How does a protein grip a surface where charged, greasy and nearly bare patches lie side by side? The site considered here, on an acylphosphatase from the Terrabacteria group, poses that problem. A helix displays aromatic rings among arginines and a glutamate, while the neighboring glycine-rich loops offer mostly backbone. A binder has to cover the nonpolar parts without stranding the charges away from water. Ours is a nanobody (VHH).

Target sequence: MTRRAVALVSGAVQGVGYRWFARSRAEAAGLAGSATNLADGRVEVVLEGDDAVVAAVLADLDGPGAPGHVTDVQVRDEPPRRGTGFTTA

Starting nanobody: QVQLVESGGGLVQSGDSLRLSCTASGRTSSIFFMGWYRQAPGKRRELVADITRDGATYYADSVKGRFTISRDNTKDTVYLQMNSLKPEDTAVYYCNAVSIEEDEEYWGKGTQVTVSS

This is the structural model for those sequences.
């Protein structure tokens, strides 16, 4: 089942390589999506693909390999867009 | 400005080993991540492995135990040791580097790895 999840990652997460960490994990797992620095200091991570794989990568977002210091991850679901690739912004 | 040059690709048989190298030149002091991605015809680009300046590594599940990434910061060079190669490893392998301070990433032109059965 295809899932599109949007995670809002809070903490000391900008300027520490977080977007590229997210891309690394997503592209290792075959997910589409994006990682974007937000003006309020959070990072928005979008993950789209197989439901179980999305869940696994979401767990990595505040896991031991994550750079910086994550204080919170808020997740919402959206309708799938069937996009390809992973972009950073 | 960073330029990345890959070497070490080629045609080998299943079970063989290859070692890829990628050397960065230019403003290399700001590079934090270096790594390898690969893309086979008709497939999306996928991460193979990456390594931070401090030596932390991450591997795709499909290559764990067979591939080893390493980095020589004195030469600004990242290596990928590929053992037990399989036909499904056939792809163009691209070197990638990321500068956190400049918010930029760089890609090499790629090196072909072909594994015949």
């Amino acid at each position: 089942m295809t899932r599109r999840a949007v995670a809002l990652v809070s903490g000391a997460v900008q300027g520490v390589g977080y977007r590229w960490f997210a891309r690394s994990r997503a592209e290792a797992a075959g997910l589409a999506g994006s990682a974007t620095n937000l003006a309020d200091g959070r990072v928005e991570v979008v993950l789209e693909g197989d439901d179980a794989v999305v869940a696994a990568v979401l767990a990595d977002l505040d896991g031991p390999g994550a750079p910086g210091h994550v204080t919170d991850v808020q997740v919402r679901d959206e309708p799938p867009r069937r996009g390809t690739g992973f972009t950073t912004a | 400005q960073v330029q990345l040059v890959e070497s070490g690709g080629g045609l080998v048989q299943s079970g063989d080993s290859l070692r890829l190298s990628c050397t960065a030149s230019g403003r290399t002091s700001s590079i934090f991540f270096m790594g390898w991605y690969r893309q086979a015809p008709g497939k999306r680009r996928e991460l193979v492995a990456d390594i931070t300046r401090d030596g932390a590594t991450y591997y795709a599940d499909s290559v764990k135990g067979r591939f080893t990434i390493s980095r020589d910061n004195t030469k600004d060079t990242v290596y990928l040791q590929m053992n037990s190669l399989k036909p499904e490893d056939t792809a163009v392998y691209y070197c990638n580097a990321v500068s956190i301070e400049e918010d930029e990433e760089y890609w090499g032109k790629g090196t072909q790895v072909t594994v015949s059965s």

Residues are numbered sequentially along each chain, not by an antibody scheme. All structures and outcomes here are model predictions, so experiments could show something different.

At the start, the binder's CDR1 residue F33 and CDR3 residue V98 lie against target W20, and I100 reaches the target loop at G15 and G17. Binder D103 and E105 form salt bridges with target R19 and R23, while CDR2 and the framework meet the helix farther along. Edits always refer to the binder. Each variant is built on, and compared with, the working design, meaning the highest-ranked sequence so far.

## Variant 1: CDR1, CDR2 and CDR3

F33→L/Y58→F/N96→I ranks far worse than the starting design. In that design, F33 covers target G17 and W20, Y58 rests on target R25 and A28, and N96 hydrogen-bonds to target R23. The edits remove an aromatic ring, a hydroxyl and a polar amide, respectively. The variant cannot be placed reliably on the target, so we cannot tell which loss matters. The starting design remains the working design.

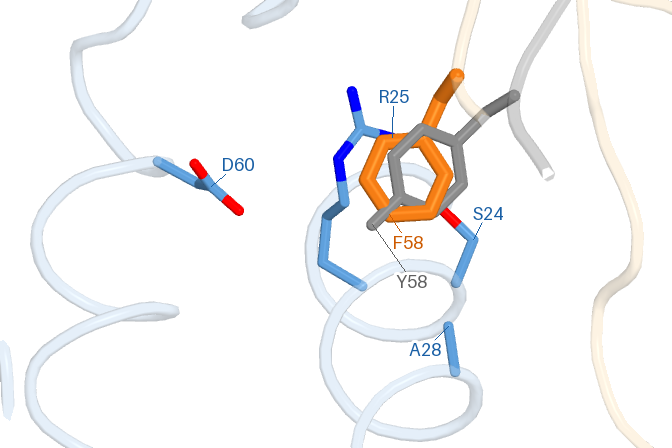
Y58→F near target S24, R25 and A28, with the old side chain gray, the new one orange and target residues blue, as in all the close-ups. Only one of the repeated predictions is pictured each time, with dashes for its possible hydrogen bonds; the description keeps to bonds found in a majority of the models.

## Variant 2: positions 98 and 103

V98→H/D103→E is predicted to destabilize the complex greatly and is dropped. Histidine puts a larger, polar ring where valine touches target W20. Glutamate keeps the charge that pairs with target R19 but carries it one methylene farther out. Either could disturb the fit of CDR3, though no dependable binding geometry emerges to show how.

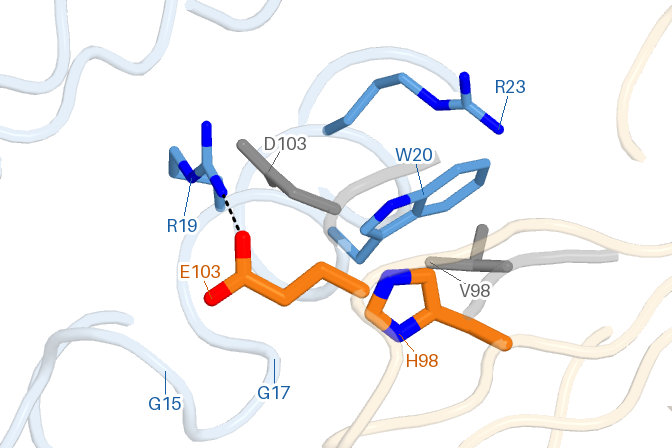
V98→H/D103→E with target G15, G17, R19, W20 and R23.

## Variant 3: positions 56, 58 and 101

With A56→Y/Y58→V/E101→I, the design ranks better. In CDR2, A56 has no lasting contact, whereas the new tyrosine lies against target P64 and G65. Proline and glycine offer an exposed surface that suits a flat ring. The smaller V58 keeps target R25 but lets go of A28, and position 101 stays off the target.

The framework adjusts too: binder Y37 switches its hydrogen bond from target R23 to E27, and binder R44 leaves target G30. The new tyrosine contact is a plausible source of the gain, but it is not tested alone. All three edits enter the working design.

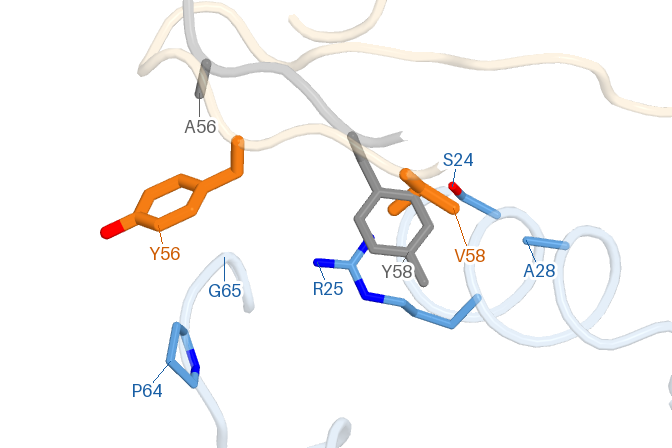
A56→Y/Y58→V with target S24, R25, A28, P64 and G65.

## Variant 4: positions 33 and 98

F33→Y/V98→P ranks worse, leaving the working design unchanged. Tyrosine touches target W20 and F21, just as F33 now does, and proline keeps valine's contact with W20. Only the framework's L47 loses a partner, target S24. The contacts explain little here; the cost may come from a hydroxyl in a nonpolar patch or from proline's constraint on the CDR3 backbone.

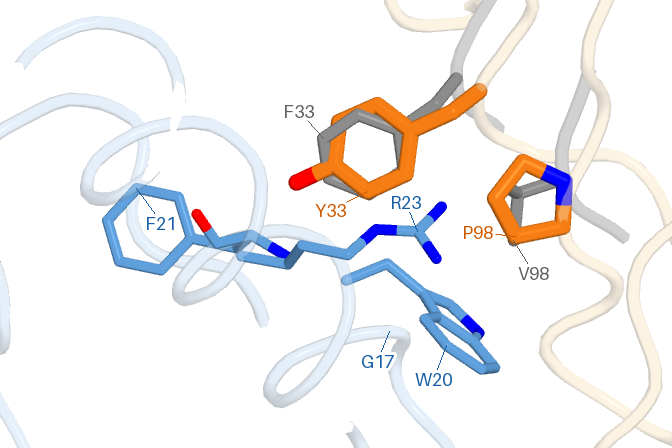
F33→Y/V98→P beside target G17, W20, F21 and R23.

## Variant 5: positions 33, 103 and 105

A large predicted destabilization follows F33→N/D103→E/E105→S, and the variant is discarded. Asparagine replaces the ring against target W20 and F21, the acid facing target R19 lengthens, and serine removes the charge facing target R23. The modelled placement is too uncertain to read new contacts from. Weakening nonpolar and ionic contacts together may leave too little to hold it.

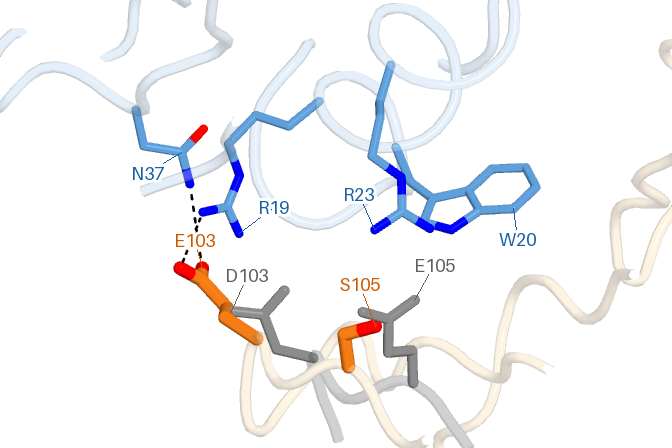
D103→E/E105→S with target R19, W20, R23 and N37.

## Variant 6: positions 58, 99 and 100

V58→Y/S99→D/I100→V ranks worse and is not kept. Restoring tyrosine at 58 recovers target A28, but the shorter V100 loses target V16 and holds only G17. Position 99 has no stable contact either way. In the framework, binder Y37 loses its hydrogen bond to target E27, while binder R45 pairs with E27 at the price of approaching the like-charged target R23. A recovered contact evidently need not improve the whole interface.

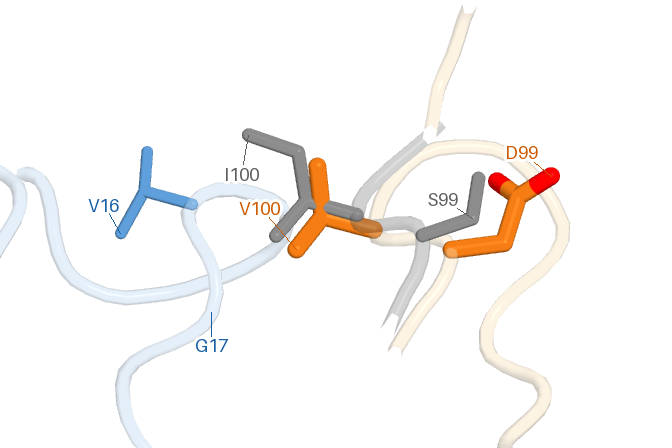
S99→D/I100→V near target V16 and G17.

## Variant 7: positions 32, 33 and 58

The combination F32→M/F33→Y/V58→L ranks far worse, so it is set aside. Position 32 stays clear of the target, Y33 adds target G17 to W20 and F21, and L58 spreads from target R25 onto S24 and A28. Binder Y37 also regains its hydrogen bond to target R23. However, binder L47 loses target E27 and binder I100 loses target G17. The larger side chains may be displacing their neighbors, although these shifts hardly explain so large a drop.

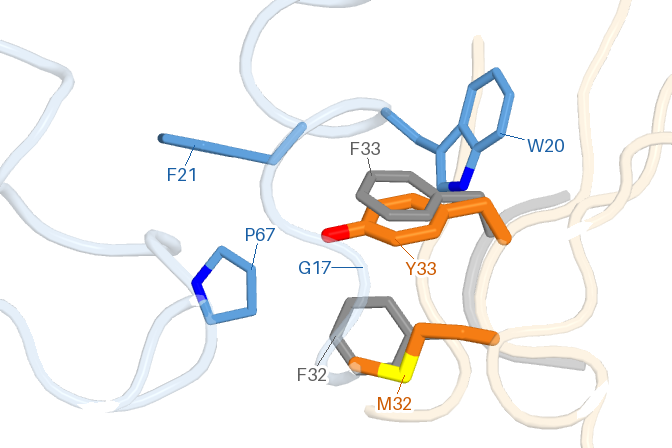
F32→M/F33→Y with target G17, W20, F21 and P67.

## Variant 8: positions 50, 56 and 100

D50→N/Y56→A/I100→L is predicted to destabilize the complex and is not carried forward. N50 preserves the hydrogen bond to target S24, which binder V58 now also touches, and L100 retains target V16 and G17. The visible loss is at 56, where alanine cannot reach target P64 and G65. This supports a role for the tyrosine, though the lost charge at 50 or the altered branching at 100 could contribute.

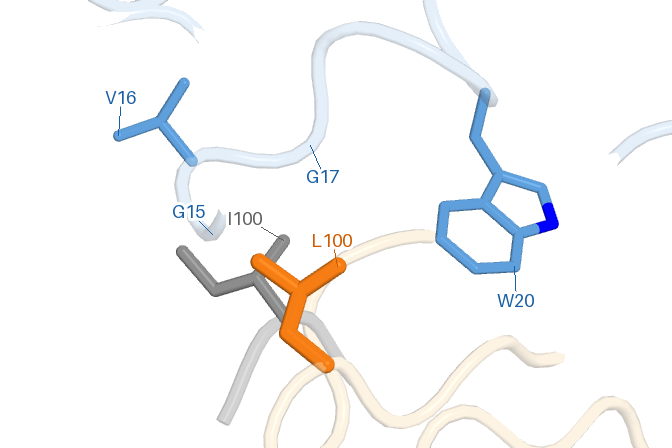
I100→L beside target G15, V16, G17 and W20.

## Variant 9: positions 32, 96 and 103

F32→L/N96→V/D103→E ranks worse despite several new contacts. L32 reaches target G17, and E103 keeps the salt bridge to target R19 while touching W20 and hydrogen-bonding to the backbone of G15. Meanwhile V96 loses asparagine's faint contact with target R23, and binder I100 comes off target G17. The longer acid can clearly reach the arginine, but perhaps only by rearranging the loop. The working design stands.

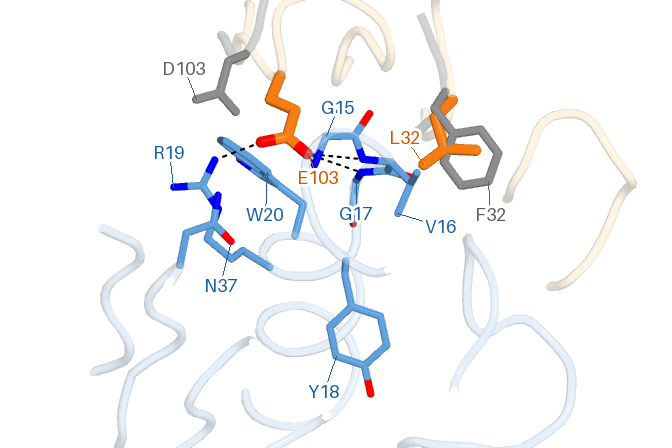
F32→L/D103→E with the target stretch from G15 to W20.

## Variant 10: positions 52 and 104

T52→S/E104→V is predicted to stabilize the complex, and both edits join the working design. Neither original residue holds a regular contact with the target. S52 in CDR2 remains apart, and V104 in CDR3 only grazes target W20. Removing a charge near that ring, between the acids at 103 and 105, might help, but the contacts alone do not account for the gain.

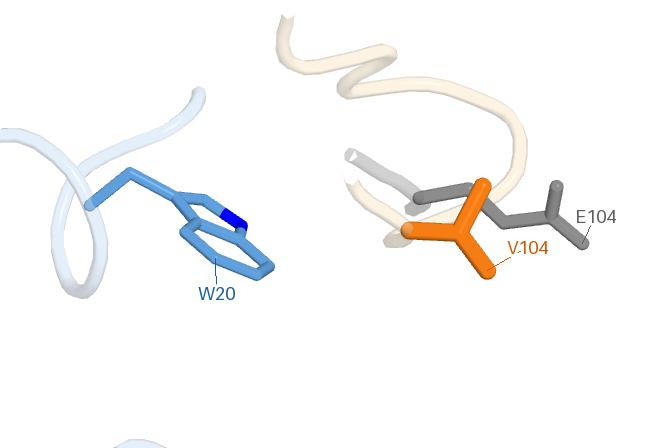
E104→V near target W20.

## Variant 11: positions 50 and 100

D50→T/I100→R ranks worse and is dropped. Threonine gives up the hydrogen bond to target S24 and merely brushes it. Arginine skims target G15, V16 and G17, where isoleucine sits firmly against the latter two, and binder L47 loses target S24. New hydrogen bonds from binder Y56 and E102 to the backbone of target P64 and G17, respectively, do not compensate. A flexible, charged side chain probably suits this small nonpolar patch poorly.

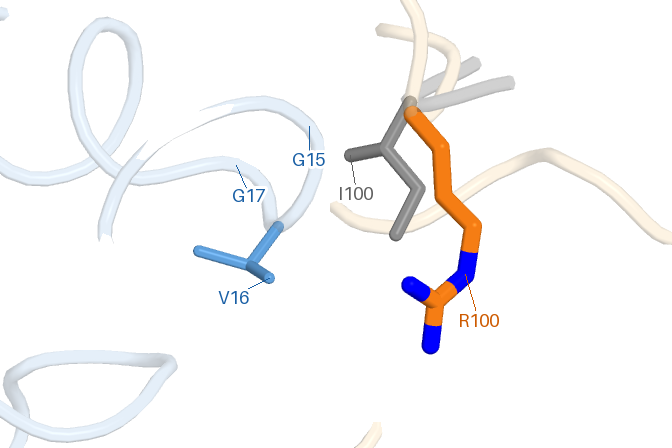
I100→R beside target G15, V16 and G17.

## Variant 12: positions 30, 54 and 99

S30→G/D54→E/S99→D ranks better and becomes the working design. None of these positions, one in each CDR, contacts the target consistently before or after. The only addition is that binder V58 reaches target A28. Loop shape or overall charge may be responsible, but the contacts do not settle it. S99→D also appears in the lower-ranked variant 6, a reminder that a group's outcome is no verdict on each member.

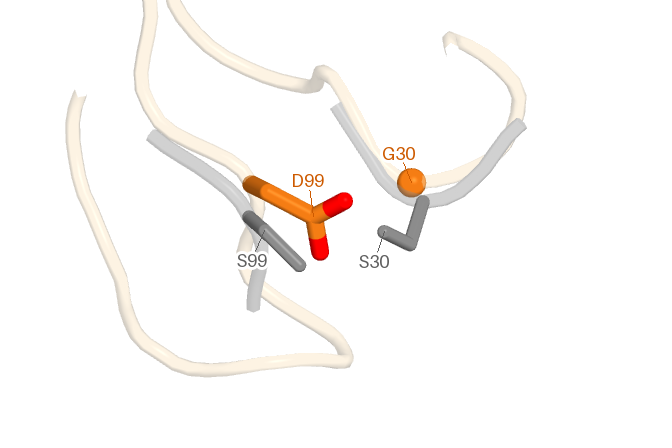
S30→G/S99→D, with no target residue close enough to be drawn.

## Variant 13: positions 56, 103 and 105

Y56→L/D103→E/E105→Q is predicted to destabilize the complex severely and is discarded. Leucine keeps target G65 but loses P64. E103 still pairs with target R19, but it only touches W20, to which D103 now hydrogen-bonds. Q105 trades the salt bridge with target R23 for a neutral hydrogen bond and leaves W20. Binder N96 picks up a hydrogen bond to R23, while binder V58 loses target A28. These similar-looking replacements each give something up, and the costs probably accumulate.

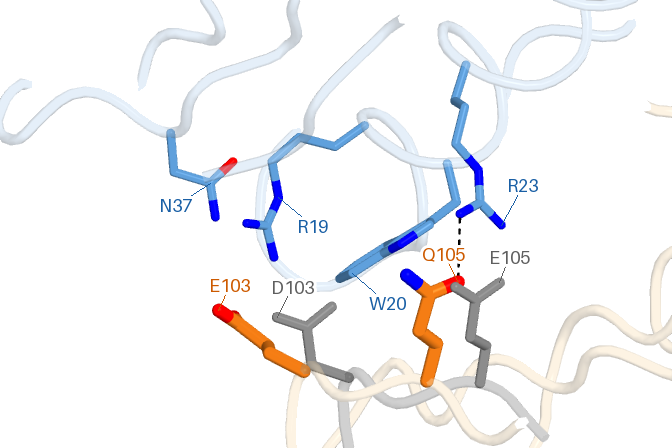
D103→E/E105→Q with target R19, W20, R23 and N37.

## Variant 14: positions 50, 58 and 105

D50→T/V58→L/E105→V ranks far below the working design, which stays. T50 again lacks the hydrogen bond to target S24, and L58 keeps target R25 while exchanging A28 for S24. V105 still touches target W20 but cannot pair with R23, and binder D103 loses its hydrogen bond to W20. Nonpolar contact appears to be a poor substitute for these polar links.

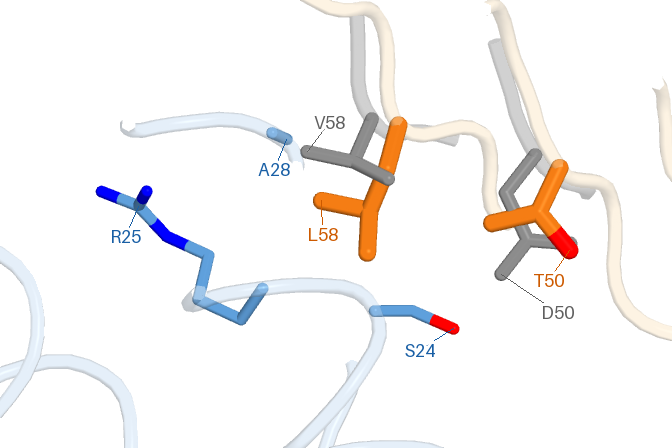
D50→T/V58→L against target S24, R25 and A28.

## Variant 15: positions 96 and 103

For N96→W/D103→Y, the predicted destabilization is large, and neither edit is kept. Tryptophan brings a bulky ring to a position that only just reaches target R23. Tyrosine removes the carboxylate that engages target R19 and W20. Crowding and lost charge pairing are both plausible, but the variant has no trustworthy placement to distinguish them.

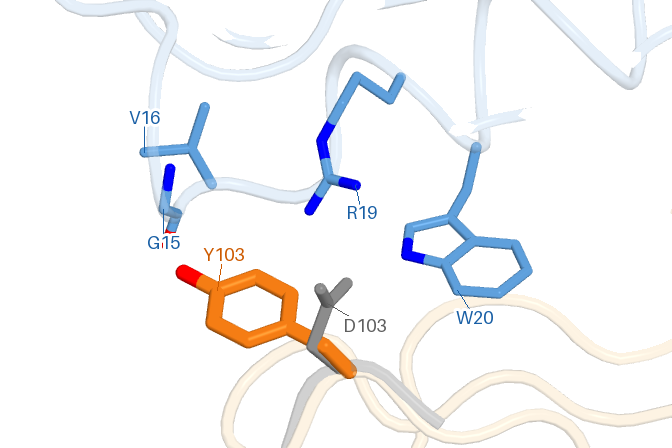
D103→Y laid onto the earlier design's pose, with target G15, V16, R19 and W20.

## Variant 16: positions 50 and 103

D50→T/D103→W also ranks far worse and is discarded. It removes both the aspartate bonded to target S24 and the one bonded to target R19 and W20. Tryptophan can stack with arginine in principle, but it offers no opposite charge and needs much more room. Again, how the variant would sit on the target is unresolved.

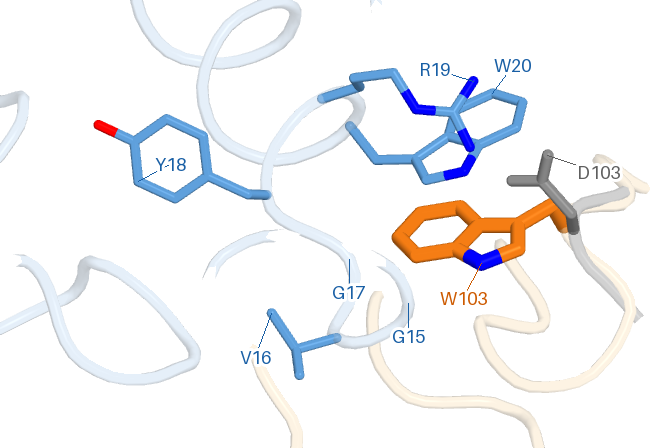
D103→W laid onto the earlier design's pose, with the target stretch from G15 to W20.

## Variant 17: positions 100 and 103

I100→V/D103→N ranks worse, so the working design is retained. As before, V100 reaches target G17 but not V16. Asparagine has nearly the shape of aspartate and still hydrogen-bonds to target R19, yet the salt bridge and the bond to target W20 disappear. This suggests that charge matters at 103 as well as size, though the shortened residue at 100 may share the cost.

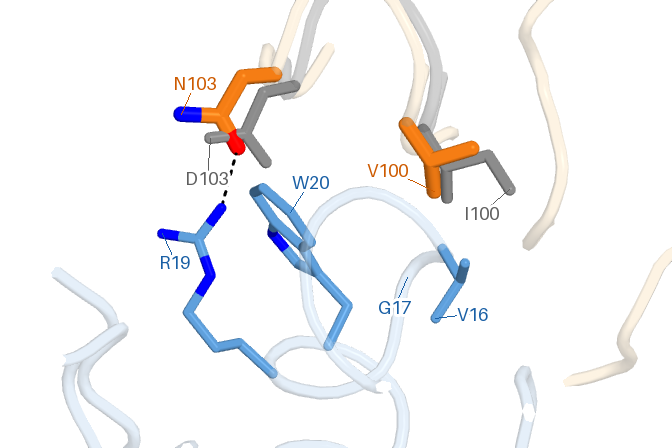
I100→V/D103→N with target V16, G17, R19 and W20.

## Variant 18: positions 50, 59 and 105

D50→A/Y59→R/E105→P is predicted to destabilize the complex strongly and goes no further. Alanine cannot hydrogen-bond to target S24 through its side chain, arginine adds a charge where Y59 grazes target A28, and proline removes the acid paired with target R23. Proline may also distort the end of CDR3. With no reliable arrangement of the complex, these remain inferences from the old contacts.

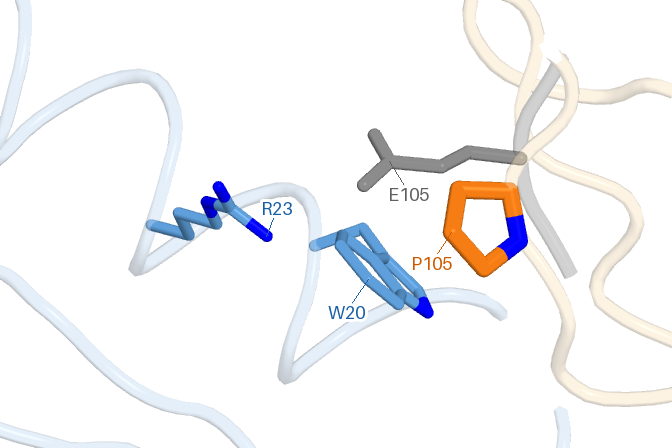
E105→P near target W20 and R23.

## Variant 19: positions 50 and 58

D50→L/V58→W ranks far worse and is not adopted. Leucine touches target S24 without hydrogen-bonding to it. Tryptophan keeps target R25 and reaches F21 and G65, but abandons A28, and binder Y37 no longer rests against target E27. Covering a serine hydroxyl without offering it a partner is likely to be costly, and the large ring may shift the binder along the helix.

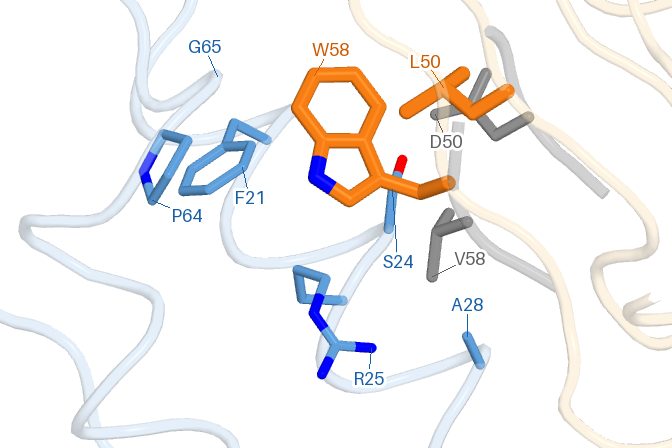
D50→L/V58→W with target F21, S24, R25, A28, P64 and G65.

## What this target wants

The best design overall is variant 12, which carries S30→G/T52→S/D54→E/A56→Y/Y58→V/S99→D/E101→I/E104→V. It ranks far better than the start, and its interface is predicted with confidence.

Final nanobody: QVQLVESGGGLVQSGDSLRLSCTASGRTSGIFFMGWYRQAPGKRRELVADISREGYTVYADSVKGRFTISRDNTKDTVYLQMNSLKPEDTAVYYCNAVDIIEDVEYWGKGTQVTVSS

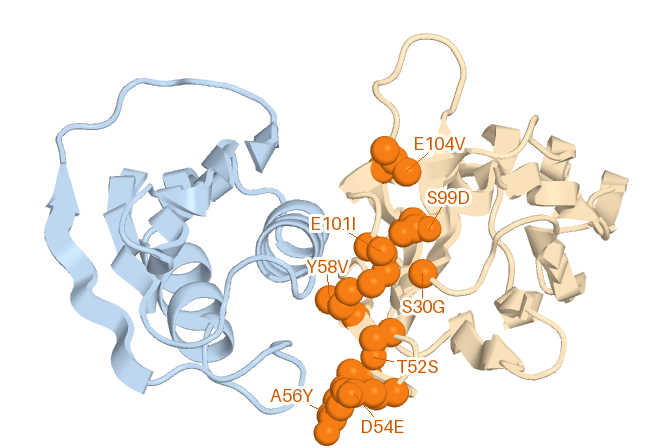
The whole final complex, with the target pale blue, the binder pale orange and the side chains that differ from the start shown as orange spheres.

Because the edits come in groups, the preferences at single positions are inferred from patterns. The predictions favor a nonpolar center, with binder F33 against target G17, W20 and F21, a compact V98 against target W20, and I100 reaching target V16 and G17. Around it they favor three binder acids: the short D103 for target R19 and W20, E105 for target R23, and D50 for target S24. Every variant that alters one of these acids ranks worse, and the drop is large whenever E105 is among the edits.

Toward the other side of the site, the predictions favor an aromatic Y56 over target P64 and G65 and a small V58 against target R25 and A28. The framework completes the surface, with binder Y37 hydrogen-bonded to target E27 and binder L47 lying along target S24, E27 and A28.

The changes to avoid, by these predictions, are neutralizing the three acids, lengthening D103, adding polar groups at 33, 98 or 100, shrinking Y56 and enlarging V58. They leave more freedom at peripheral loop positions, and they do not reward extra contacts that come at the expense of those already well matched.